Our target is a PD-(D/E)XK nuclease superfamily protein from unclassified Candidatus Kentron, possibly a single domain of it.

Target sequence: MKTDTPRPEQVAELTRGVTLPFPAINDEHLLVIVETLAKVWAELSTRHANLVERCEPYINTLMATRLKKQCDEGTDAMWNTLISSVARGEESISYDGSHLEKRPDLSLLLTKARQPGFPLIIECKIIDAKTHPVRLYCNEGLARFIEGEYAWYDRQTIMLAYVRDASTIATSLTPHLDKHRNEETDRFACERLPEAIETGAIETTDMDLARSKHGRNFHYIESRHPNAPGPIAVWHLWVSNTAQVR

Starting minibinder sequence: MFSRESLLLFLYLVVRKFMRELKKNSSSSAINKKFVKAYKALKKAIEKLLLEIQKGKNNPKLIQELKQAFEEFLRRLTPDQREIFIRIMKQ

Predicted complex (target, then binder):
């Protein structure tokens, strides 16, 4: 709920000593990160029958637990190199402090030098054309990044979809965003429709992975020289149920 | 300062980016079973050594395995692929 008084003093304290937005995260690092998310999903889906049919919080908890265990136990060299911690449902502050207790689904603290308290945000959604349509993915997920609720300090973010049906980025998300681009006001400010990202996988099924780019229409309120955040790149990773033999 | 961990991360990412460039050109004749095997062995050797370093250990056997895997990977590159690999390394 927007009760919705800006709290510039909260934002000023959080952003003391930094220049925003942060430099872009290396695309190769993001690619390793999304590939690890897909790998963990695949492993969990093999172990847990019909995982994609469970509620989103259940799935997010399993994902976060496995990813955190990789950090704690040092079992994945690349994850340990790039990610220092994983948190589920950690409270975050909106760009103007009007919301102090919103909780992105997953937060990844990067090992590279950028200020603590500015995690890489992952927002997770179920996709099912009948019960969890792409409209909700956009209205209740993507829009949060455009409006400065989450990741306002970043130039990119990740959206992770657990897909229950045959929906893909190309068949569901891209047409939905394209439809809105043709309206008088594009709610999602889509500067670039989702474009597939090649992963380099040789012997596995190609990931449903694409990147879109969206304008943001808010300004930083605690900069000595207020600046627009510029656009955000959203990396969409859509994972689906793997056929079960037993 | 270039730590061993940073150098291994760099090599890992370069090798992966190289394979992405080859896969984008899916008509490349150089993506065969022996090449894929060499690529996977190199990735695995990098991962193993990186894990050992993260545990604070120095294992000469893993260093030699990486050297051998890297030499085999390089041996499998065509002249054109070697040029691509060098270009990516310089980025």
């Amino acid at each position: 709920m927007k009760t919705d008084t800006p709290r510039p003093e909260q934002v000023a304290e959080l952003t003391r000593g930094v220049t925003l937005p942060f430099p872009a995260i290396n695309d190769e690092h993001l690619l390793v990160i999304v590939e690890t998310l897909a790998k963990v999903w695949a492993e969990l889906s093999t172990r847990h029958a019909n995982l994609v049919e469970r509620c989103e919080p259940y799935i997010n908890t399993l994902m976060a637990t496995r990813l955190k265990k990789q950090c704690d136990e040092g079992t994945d060299a690349m994850w340990n190199t790039l990610i220092s911690s994983v948190a589920r449902g950690e409270e975050s502050i909106s760009y103007d402090g009007s919301h102090l207790e919103k909780r992105p689904d997953l937060s990844l603290l990067l090992t590279k030098a950028r200020q603590p308290g500015f995690p890489l945000i992952i927002e997770c959604k179920i996709i099912d054309a009948k019960t969890h349509p792409v409209r909700l993915y956009c209205n209740e997920g993507l829009a949060r990044f455009i409006e400065g609720e989450y990741a306002w300090y970043d130039r990119q973010t990740i959206m992770l979809a657990y897909v229950r049906d045959a929906s893909t980025i190309a068949t569901s998300l891209t047409p939905h965003l394209d439809k809105h681009r043709n309206e008088e006001t594009d709610r999602f400010a889509c500067e670039r429709l989702p474009e597939a990202i090649e992963t380099g996988a040789i012997e596995t099924t190609d990931m449903d992975l694409a990147r879109s780019k969206h304008g943001r229409n808010f300004h930083y309120i605690e900069s000595r020289h207020p600046n627009a955040p510029g656009p955000i790149a959203v990396w969409h990773l859509w994972v689906s149920n793997t056929a079960q033999v037993r | 300062m270039f730590s061993r961990e940073s150098l291994l991360l760099f090599l890992y990412l370069v090798v992966r980016k190289f394979m992405r460039e080859l896969k984008k050109n899916s008509s490349s004749s150089a993506i065969n079973k022996k090449f894929v095997k060499a690529y996977k062995a190199l990735k695995k050797a990098i991962e193993k050594l990186l894990l050992e370093i993260q545990k604070g250990k120095n294992n000469p056997k893993l260093i030699q395995e990486l050297k051998q895997a890297f030499e085999e990977f390089l041996r499998r590159l065509t002249p054109d692929q070697r040029e691509i690999f060098i270009r990516i390394m310089k980025q």

Every structure and outcome we discuss is a computed prediction, not something measured in a lab.

We begin with L13K, in the binder's first helix, where the leucine rests against the target's E28. As a result of L13K, a great deal of predicted affinity is lost. The lysine still touches E28 but forms no salt bridge with it. The binder's R16 makes that bridge instead, while its K17 loses E28 and its R20 loses the target's E198. Probably this spot suits a nonpolar side chain, and another positive charge unsettles the basic residues around it. The starting design remains our template, the best design so far, on which each step builds.

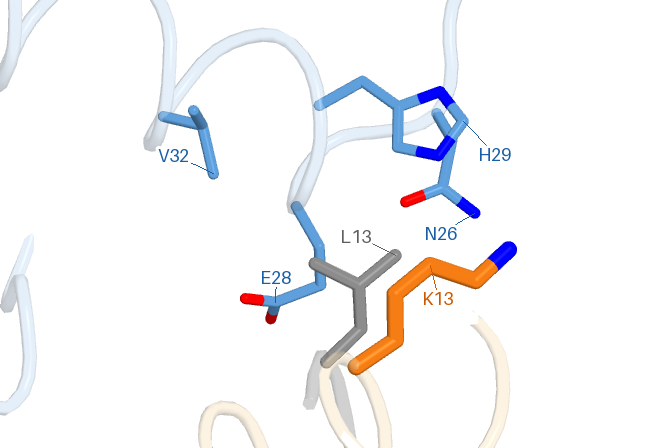
L13K beside the target's N26, E28, H29 and V32, with the old side chain in gray, the new one in orange and target residues in blue. Only one of the repeated predictions is pictured each time, with dashes for its possible hydrogen bonds; a bond that most other predictions lack is treated as absent in the text.

Next comes R20K/L51I. The binder's R20 forms a salt bridge with the target's E28 and lies against L31, E198 and T199, while L51, in the second helix, touches the target's A77. Under R20K/L51I, modelled affinity goes down. The lysine keeps the bridge and E198 but gives up L31 and T199, and the isoleucine still meets A77. Arginine's broad, flat tip may cover this surface better, though we cannot separate the two mutations.

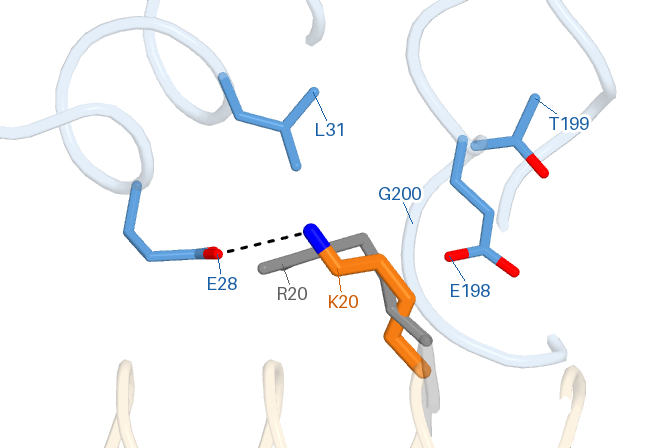
R20K with the target's E28, L31, E198, T199 and G200.

Now take K17R, at a first-helix lysine that leans on the target's E28. In the K17R variant, predicted recognition of the target is about equal to the template's. The arginine touches the same glutamate, so either long, basic side chain seems to serve. We keep the lysine.

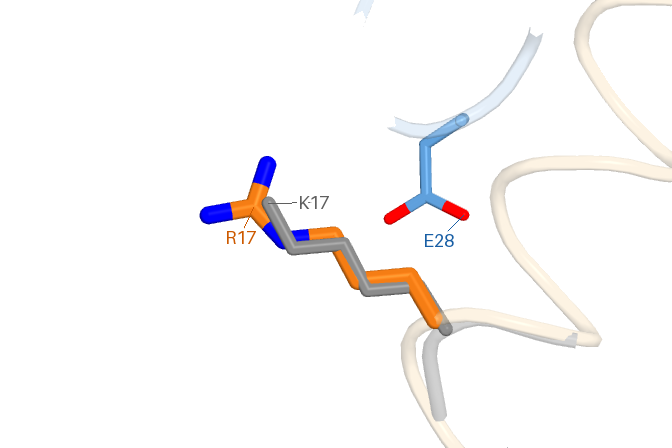
K17R next to the target's E28.

Earlier in that helix we have L9F. The leucine sits against the target's M78 and T81. Given L9F, computed binding to the target rises. The phenylalanine keeps those partners and also reaches H29 and L82, while the binder's L50 picks up the target's M78 and its L51 picks up T75. The larger ring likely fills a mostly nonpolar hollow that leucine only partly occupies. This variant becomes the template.

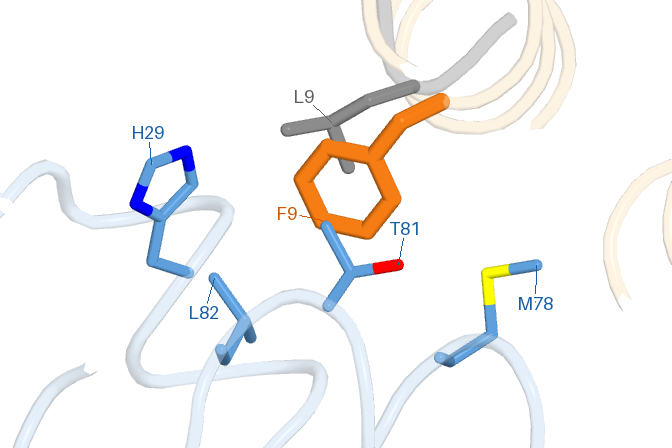
L9F among the target's H29, M78, T81 and L82.

With E47Q we move to the second helix, where the glutamate only grazes the target's A77 and M78. Predicted binding by the E47Q variant resembles that of the template. The glutamine settles against M78, and the binder's K40 gains a salt bridge with the target's E203. Evidently, new contacts need not add up to a benefit, and we leave this mutation behind.

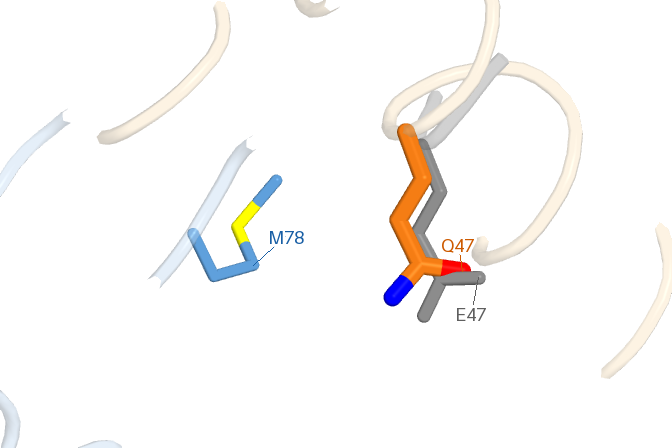
E47Q beside the target's M78.

The following step is R4I/D80E, in the binder's first and fourth helices. Neither original residue has a consistent partner on the target. Against the target, R4I/D80E makes for an essentially unchanged binder in the prediction. The replacements find no partners either, presumably because they lie outside the interface.

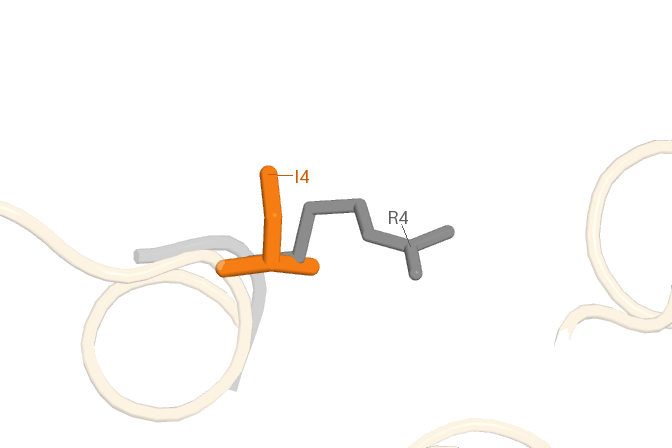
R4I, with no target residue near enough to be drawn.

Back in the first helix, consider Y12F/K17S. The tyrosine contacts the target's M78, and the lysine contacts its E28. As a result of Y12F/K17S, predicted affinity is lost. The phenylalanine still meets M78, but the serine hardly reaches E28. Since arginine was tolerated at position 17, losing a long, basic side chain there is a plausible cause, although the missing tyrosine hydroxyl could matter too. The template stands.

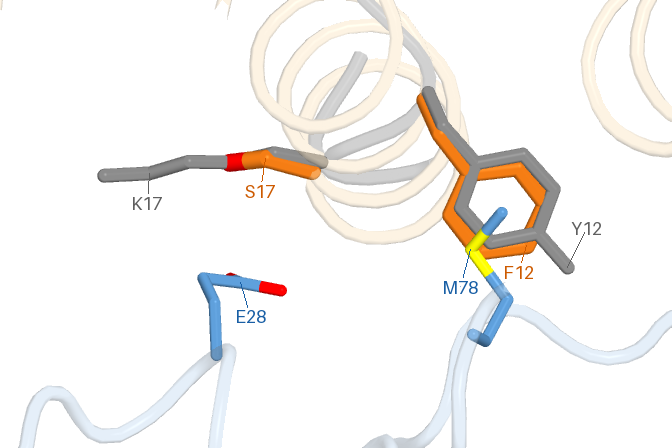
Y12F/K17S with the target's E28 and M78.

Now V36R, where a second-helix valine touches I202 in a target loop. Under V36R, modelled affinity holds steady. The arginine also lies against I202, and the binder's Y39 gains a hydrogen bond to the backbone of the target's G200. The nonpolar stem of arginine can probably stand in for valine. The mutation is not carried forward from this step.

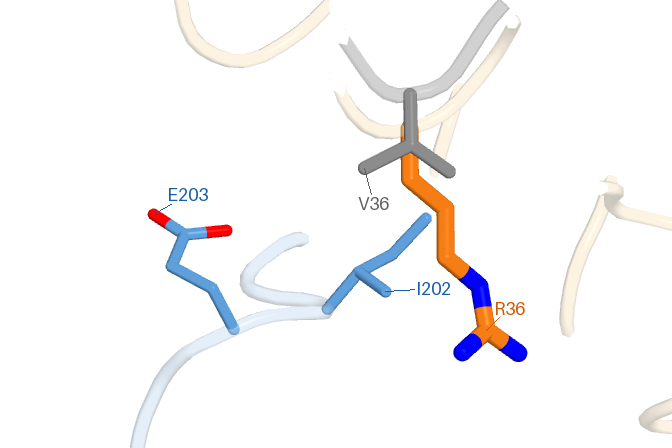
V36R near the target's I202 and E203.

Further along that helix is Q54F. The glutamine rests on the target's A77 and forms hydrogen bonds with that residue's backbone and with T81. In the Q54F variant, predicted recognition is poorer than in the template. The ring contacts the target's G74 and N80 instead, and the hydrogen bonds are gone. The binder's R20 also loses the target's L31, and its L50 loses M78. This site appears to need a polar partner more than extra bulk, so glutamine stays.

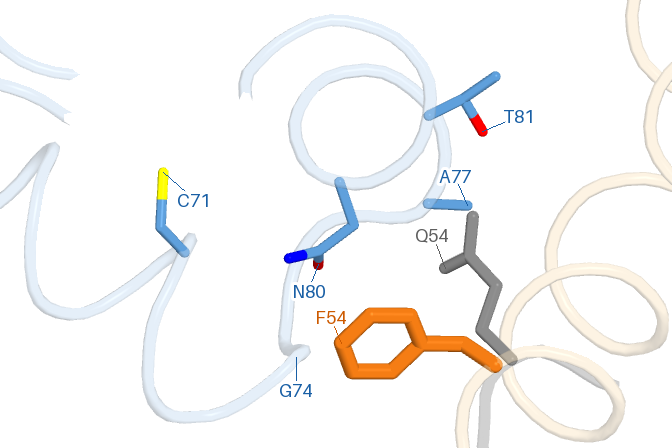
Q54F with the target's C71, G74, A77, N80 and T81.

Then we have L13Q/L51M. The binder's L13 lies against the target's E28, and its L51 against T75 and A77. Given L13Q/L51M, computed binding drops. The glutamine keeps E28 and adds a hydrogen bond to the target's H29, but the methionine holds only T75, and the binder's R20 slips off the target's L31. Either mutation could be responsible, though the result fits the idea that position 13 prefers a nonpolar residue. We retain both leucines.

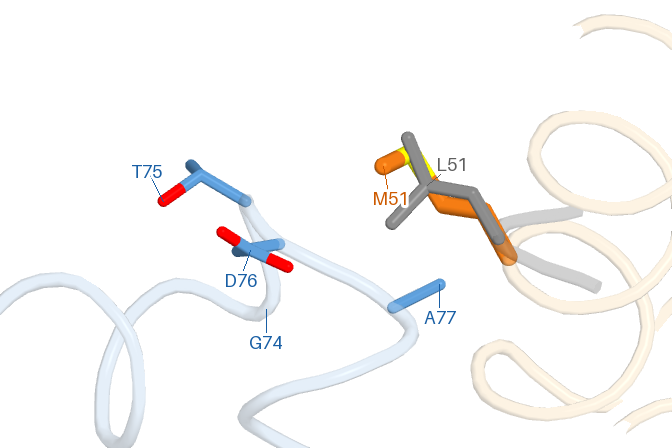
L51M beside the target's G74, T75, D76 and A77.

Next is R16Y/V36R. In the first helix, R16 makes a salt bridge with the target's E35, and V36, as we saw, touches the target's I202. Predicted binding by the R16Y/V36R variant surpasses that of the template. The tyrosine lies against the target's L31, E35, T199 and G200, with hydrogen bonds to E35 and the backbone of G200, while R36 keeps I202. The binder's R20 and K23 also gain hydrogen bonds to the backbone of that target loop.

Because V36R alone made no clear difference, the tyrosine is the likely source of the gain. It seems to tie a target helix to the neighboring loop, using both its ring and its hydroxyl. Both mutations join F9 in the new template.

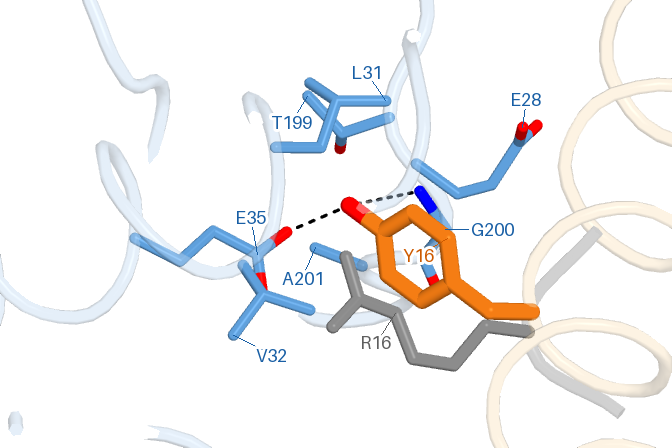
R16Y among the target's E28, L31, V32, E35, T199, G200 and A201.

We turn to K48A/I53V, at second-helix positions with no lasting hold on the target. Against the target, K48A/I53V makes for a binder predicted to be much the same. The smaller side chains also stay clear of it. The binder's Q54 loses a hydrogen bond that it makes to the target's N80 in the current template, apparently at little cost. Neither mutation is kept.

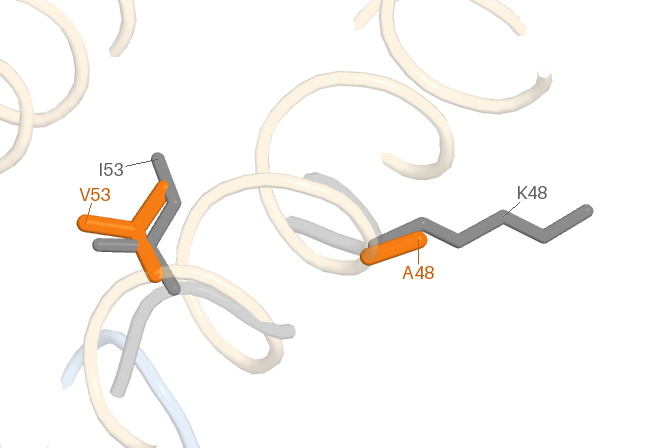
K48A/I53V, with no target residue within drawing range.

S28P changes a serine in a binder loop that does not engage the target. As a result of S28P, predicted affinity is neither gained nor lost. The proline makes no contact either, and the loop seems to accept its stiffer backbone. We stay with serine.

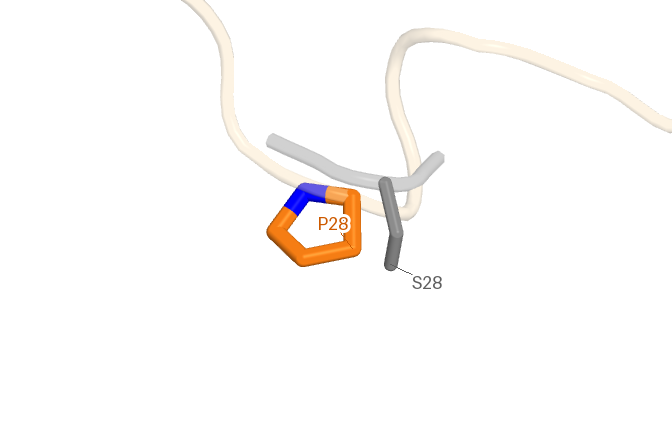
S28P, shown without target residues because none is close enough.

In I53V/N59S, the second-helix isoleucine is changed along with a loop asparagine, and neither is in regular contact with the target. Under I53V/N59S, modelled affinity holds roughly steady. Valine and serine remain out of contact, which probably explains why so little happens. The template is unchanged.

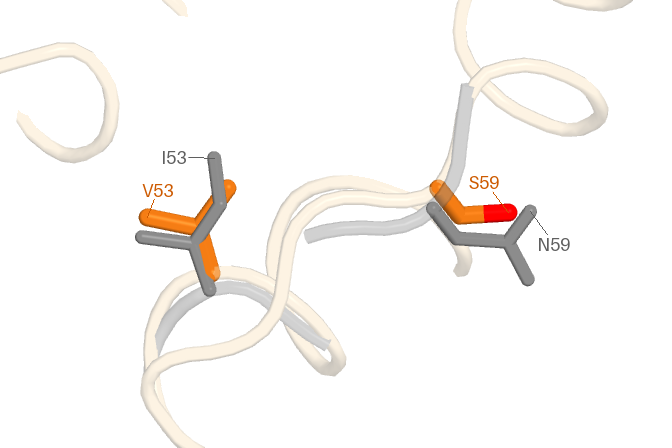
I53V/N59S, with no target residue close enough to appear.

Now K23T, in the first helix. This lysine lies along the target's E198, forms a salt bridge with it, and donates hydrogen bonds to the backbone of T199 and A201. In the K23T variant, recognition is predicted to be poorer than in the template. The threonine only brushes E198 and T199, and the binder's K24 loses E198 as well. A new salt bridge from the binder's K43 to the target's E203 does not make up for it. Lysine's reach and charged tip are likely what secure this loop, and we keep it.

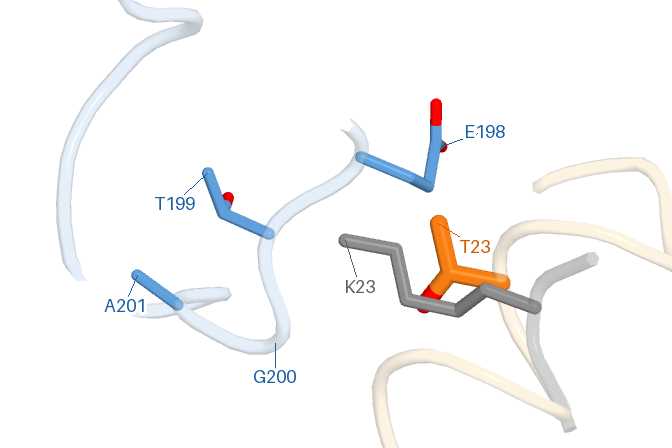
K23T facing the target's E198, T199, G200 and A201.

Near the start of the same helix is S6E, at a serine with no stable target contact. Given S6E, computed binding stays level. The glutamate does form a salt bridge with the target's K112, but a charge pair at the rim may barely repay the cost of displacing water. It is not adopted.

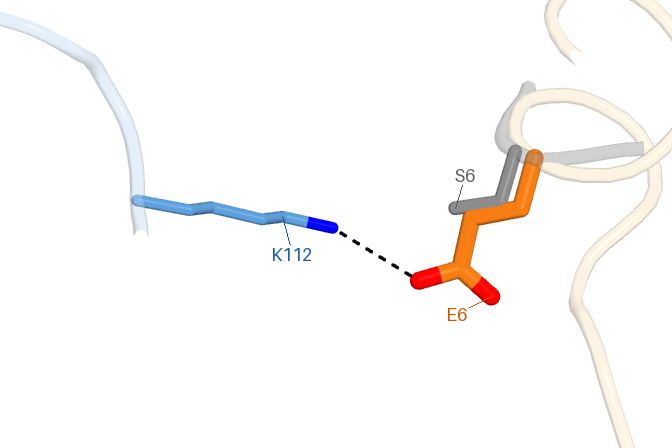
S6E with the target's K112.

Next, Y16R/R36T. The binder's Y16 spans the target's L31, E35, T199 and G200, with hydrogen bonds to E35 and G200, and its R36 touches the target's I202. Predicted binding by the Y16R/R36T variant trails that of the template. Arginine at 16 offers only its old salt bridge to E35, while the threonine still meets I202. The binder's K23 and Y39 lose their hydrogen bonds to the backbone of the target's T199 and G200, respectively. Threonine is not tested alone, but the result supports our reading that the tyrosine matters. We hold on to Y16 and R36.

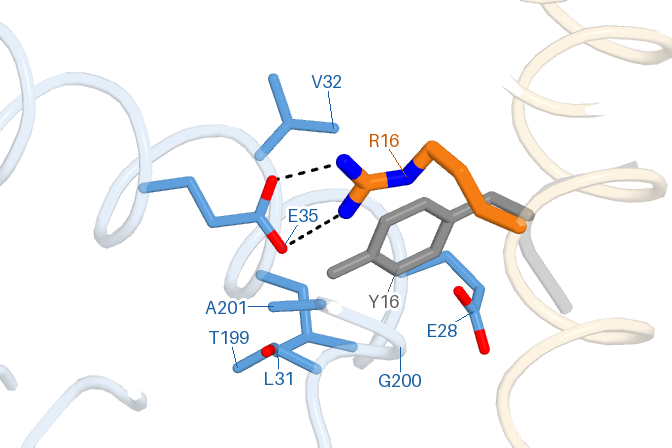
Y16R among the target's E28, L31, V32, E35, T199, G200 and A201.

Now consider F9Y/K23V. The binder's F9 nestles among the target's H29, M78, T81 and L82, and its K23 holds the target's E198 and the backbone of T199 and A201. Against the target, F9Y/K23V makes for a far worse binder in the prediction. The tyrosine loses H29, and the valine merely touches E198, without a salt bridge or hydrogen bonds. The binder's Y16 also loses its bond to the target's G200. Shortening position 23 was already unfavorable with threonine, and a hydroxyl may fit poorly in the hollow around position 9, but we cannot apportion the loss.

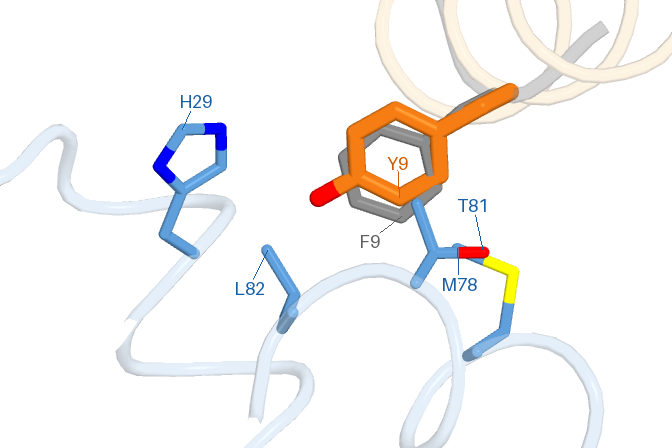
F9Y with the target's H29, M78, T81 and L82.

That leaves the L9F/R16Y/V36R template as the best design overall. It is predicted to bind better than the starting design, and its interface is modelled with confidence.

Final sequence: MFSRESLLFFLYLVVYKFMRELKKNSSSSAINKKFRKAYKALKKAIEKLLLEIQKGKNNPKLIQELKQAFEEFLRRLTPDQREIFIRIMKQ

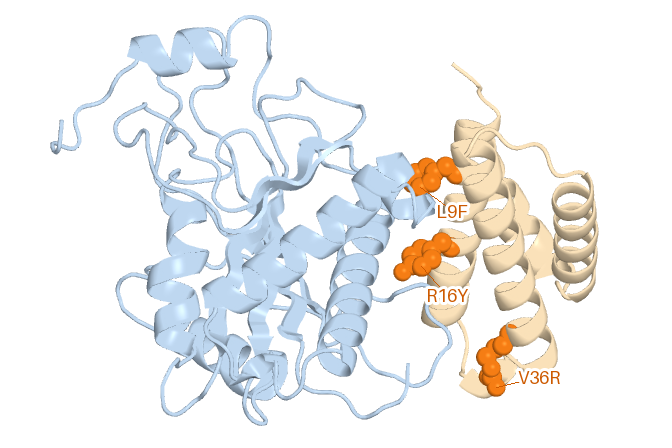
The whole final complex, with the target in pale blue, the binder in pale orange and the side chains that differ from the start as orange spheres.

So what does this target want? The predictions favor aromatic residues at two positions on the binder's first helix: phenylalanine at 9, among the target's H29, M78, T81 and L82, and tyrosine at 16, linking the target's L31 and E35 to its loop at T199 and G200. Around them, they favor leucine at 13 and long, basic side chains facing the target's acidic E28 and E198: lysine or arginine at 17, arginine at 20 and lysine at 23. The evidence for 17 and 20 rests partly or wholly on paired mutations.

On the binder's second helix, they favor glutamine at 54 for its hydrogen bonds to the target's A77 and T81. Leucines at 50 and 51 cover the nearby surface, Y39 meets the target's I202, and position 36 accepts either valine or arginine.

They argue against lysine at 13, even with a target glutamate next door, against short side chains at 23, and against trading the hydrogen bonds at 54 for a phenyl ring. Extra salt bridges at the rim and mutations away from the interface bring no clear predicted gain. The modelled gains come with rings that reach more of the target while the surrounding hydrogen bonds stay in place.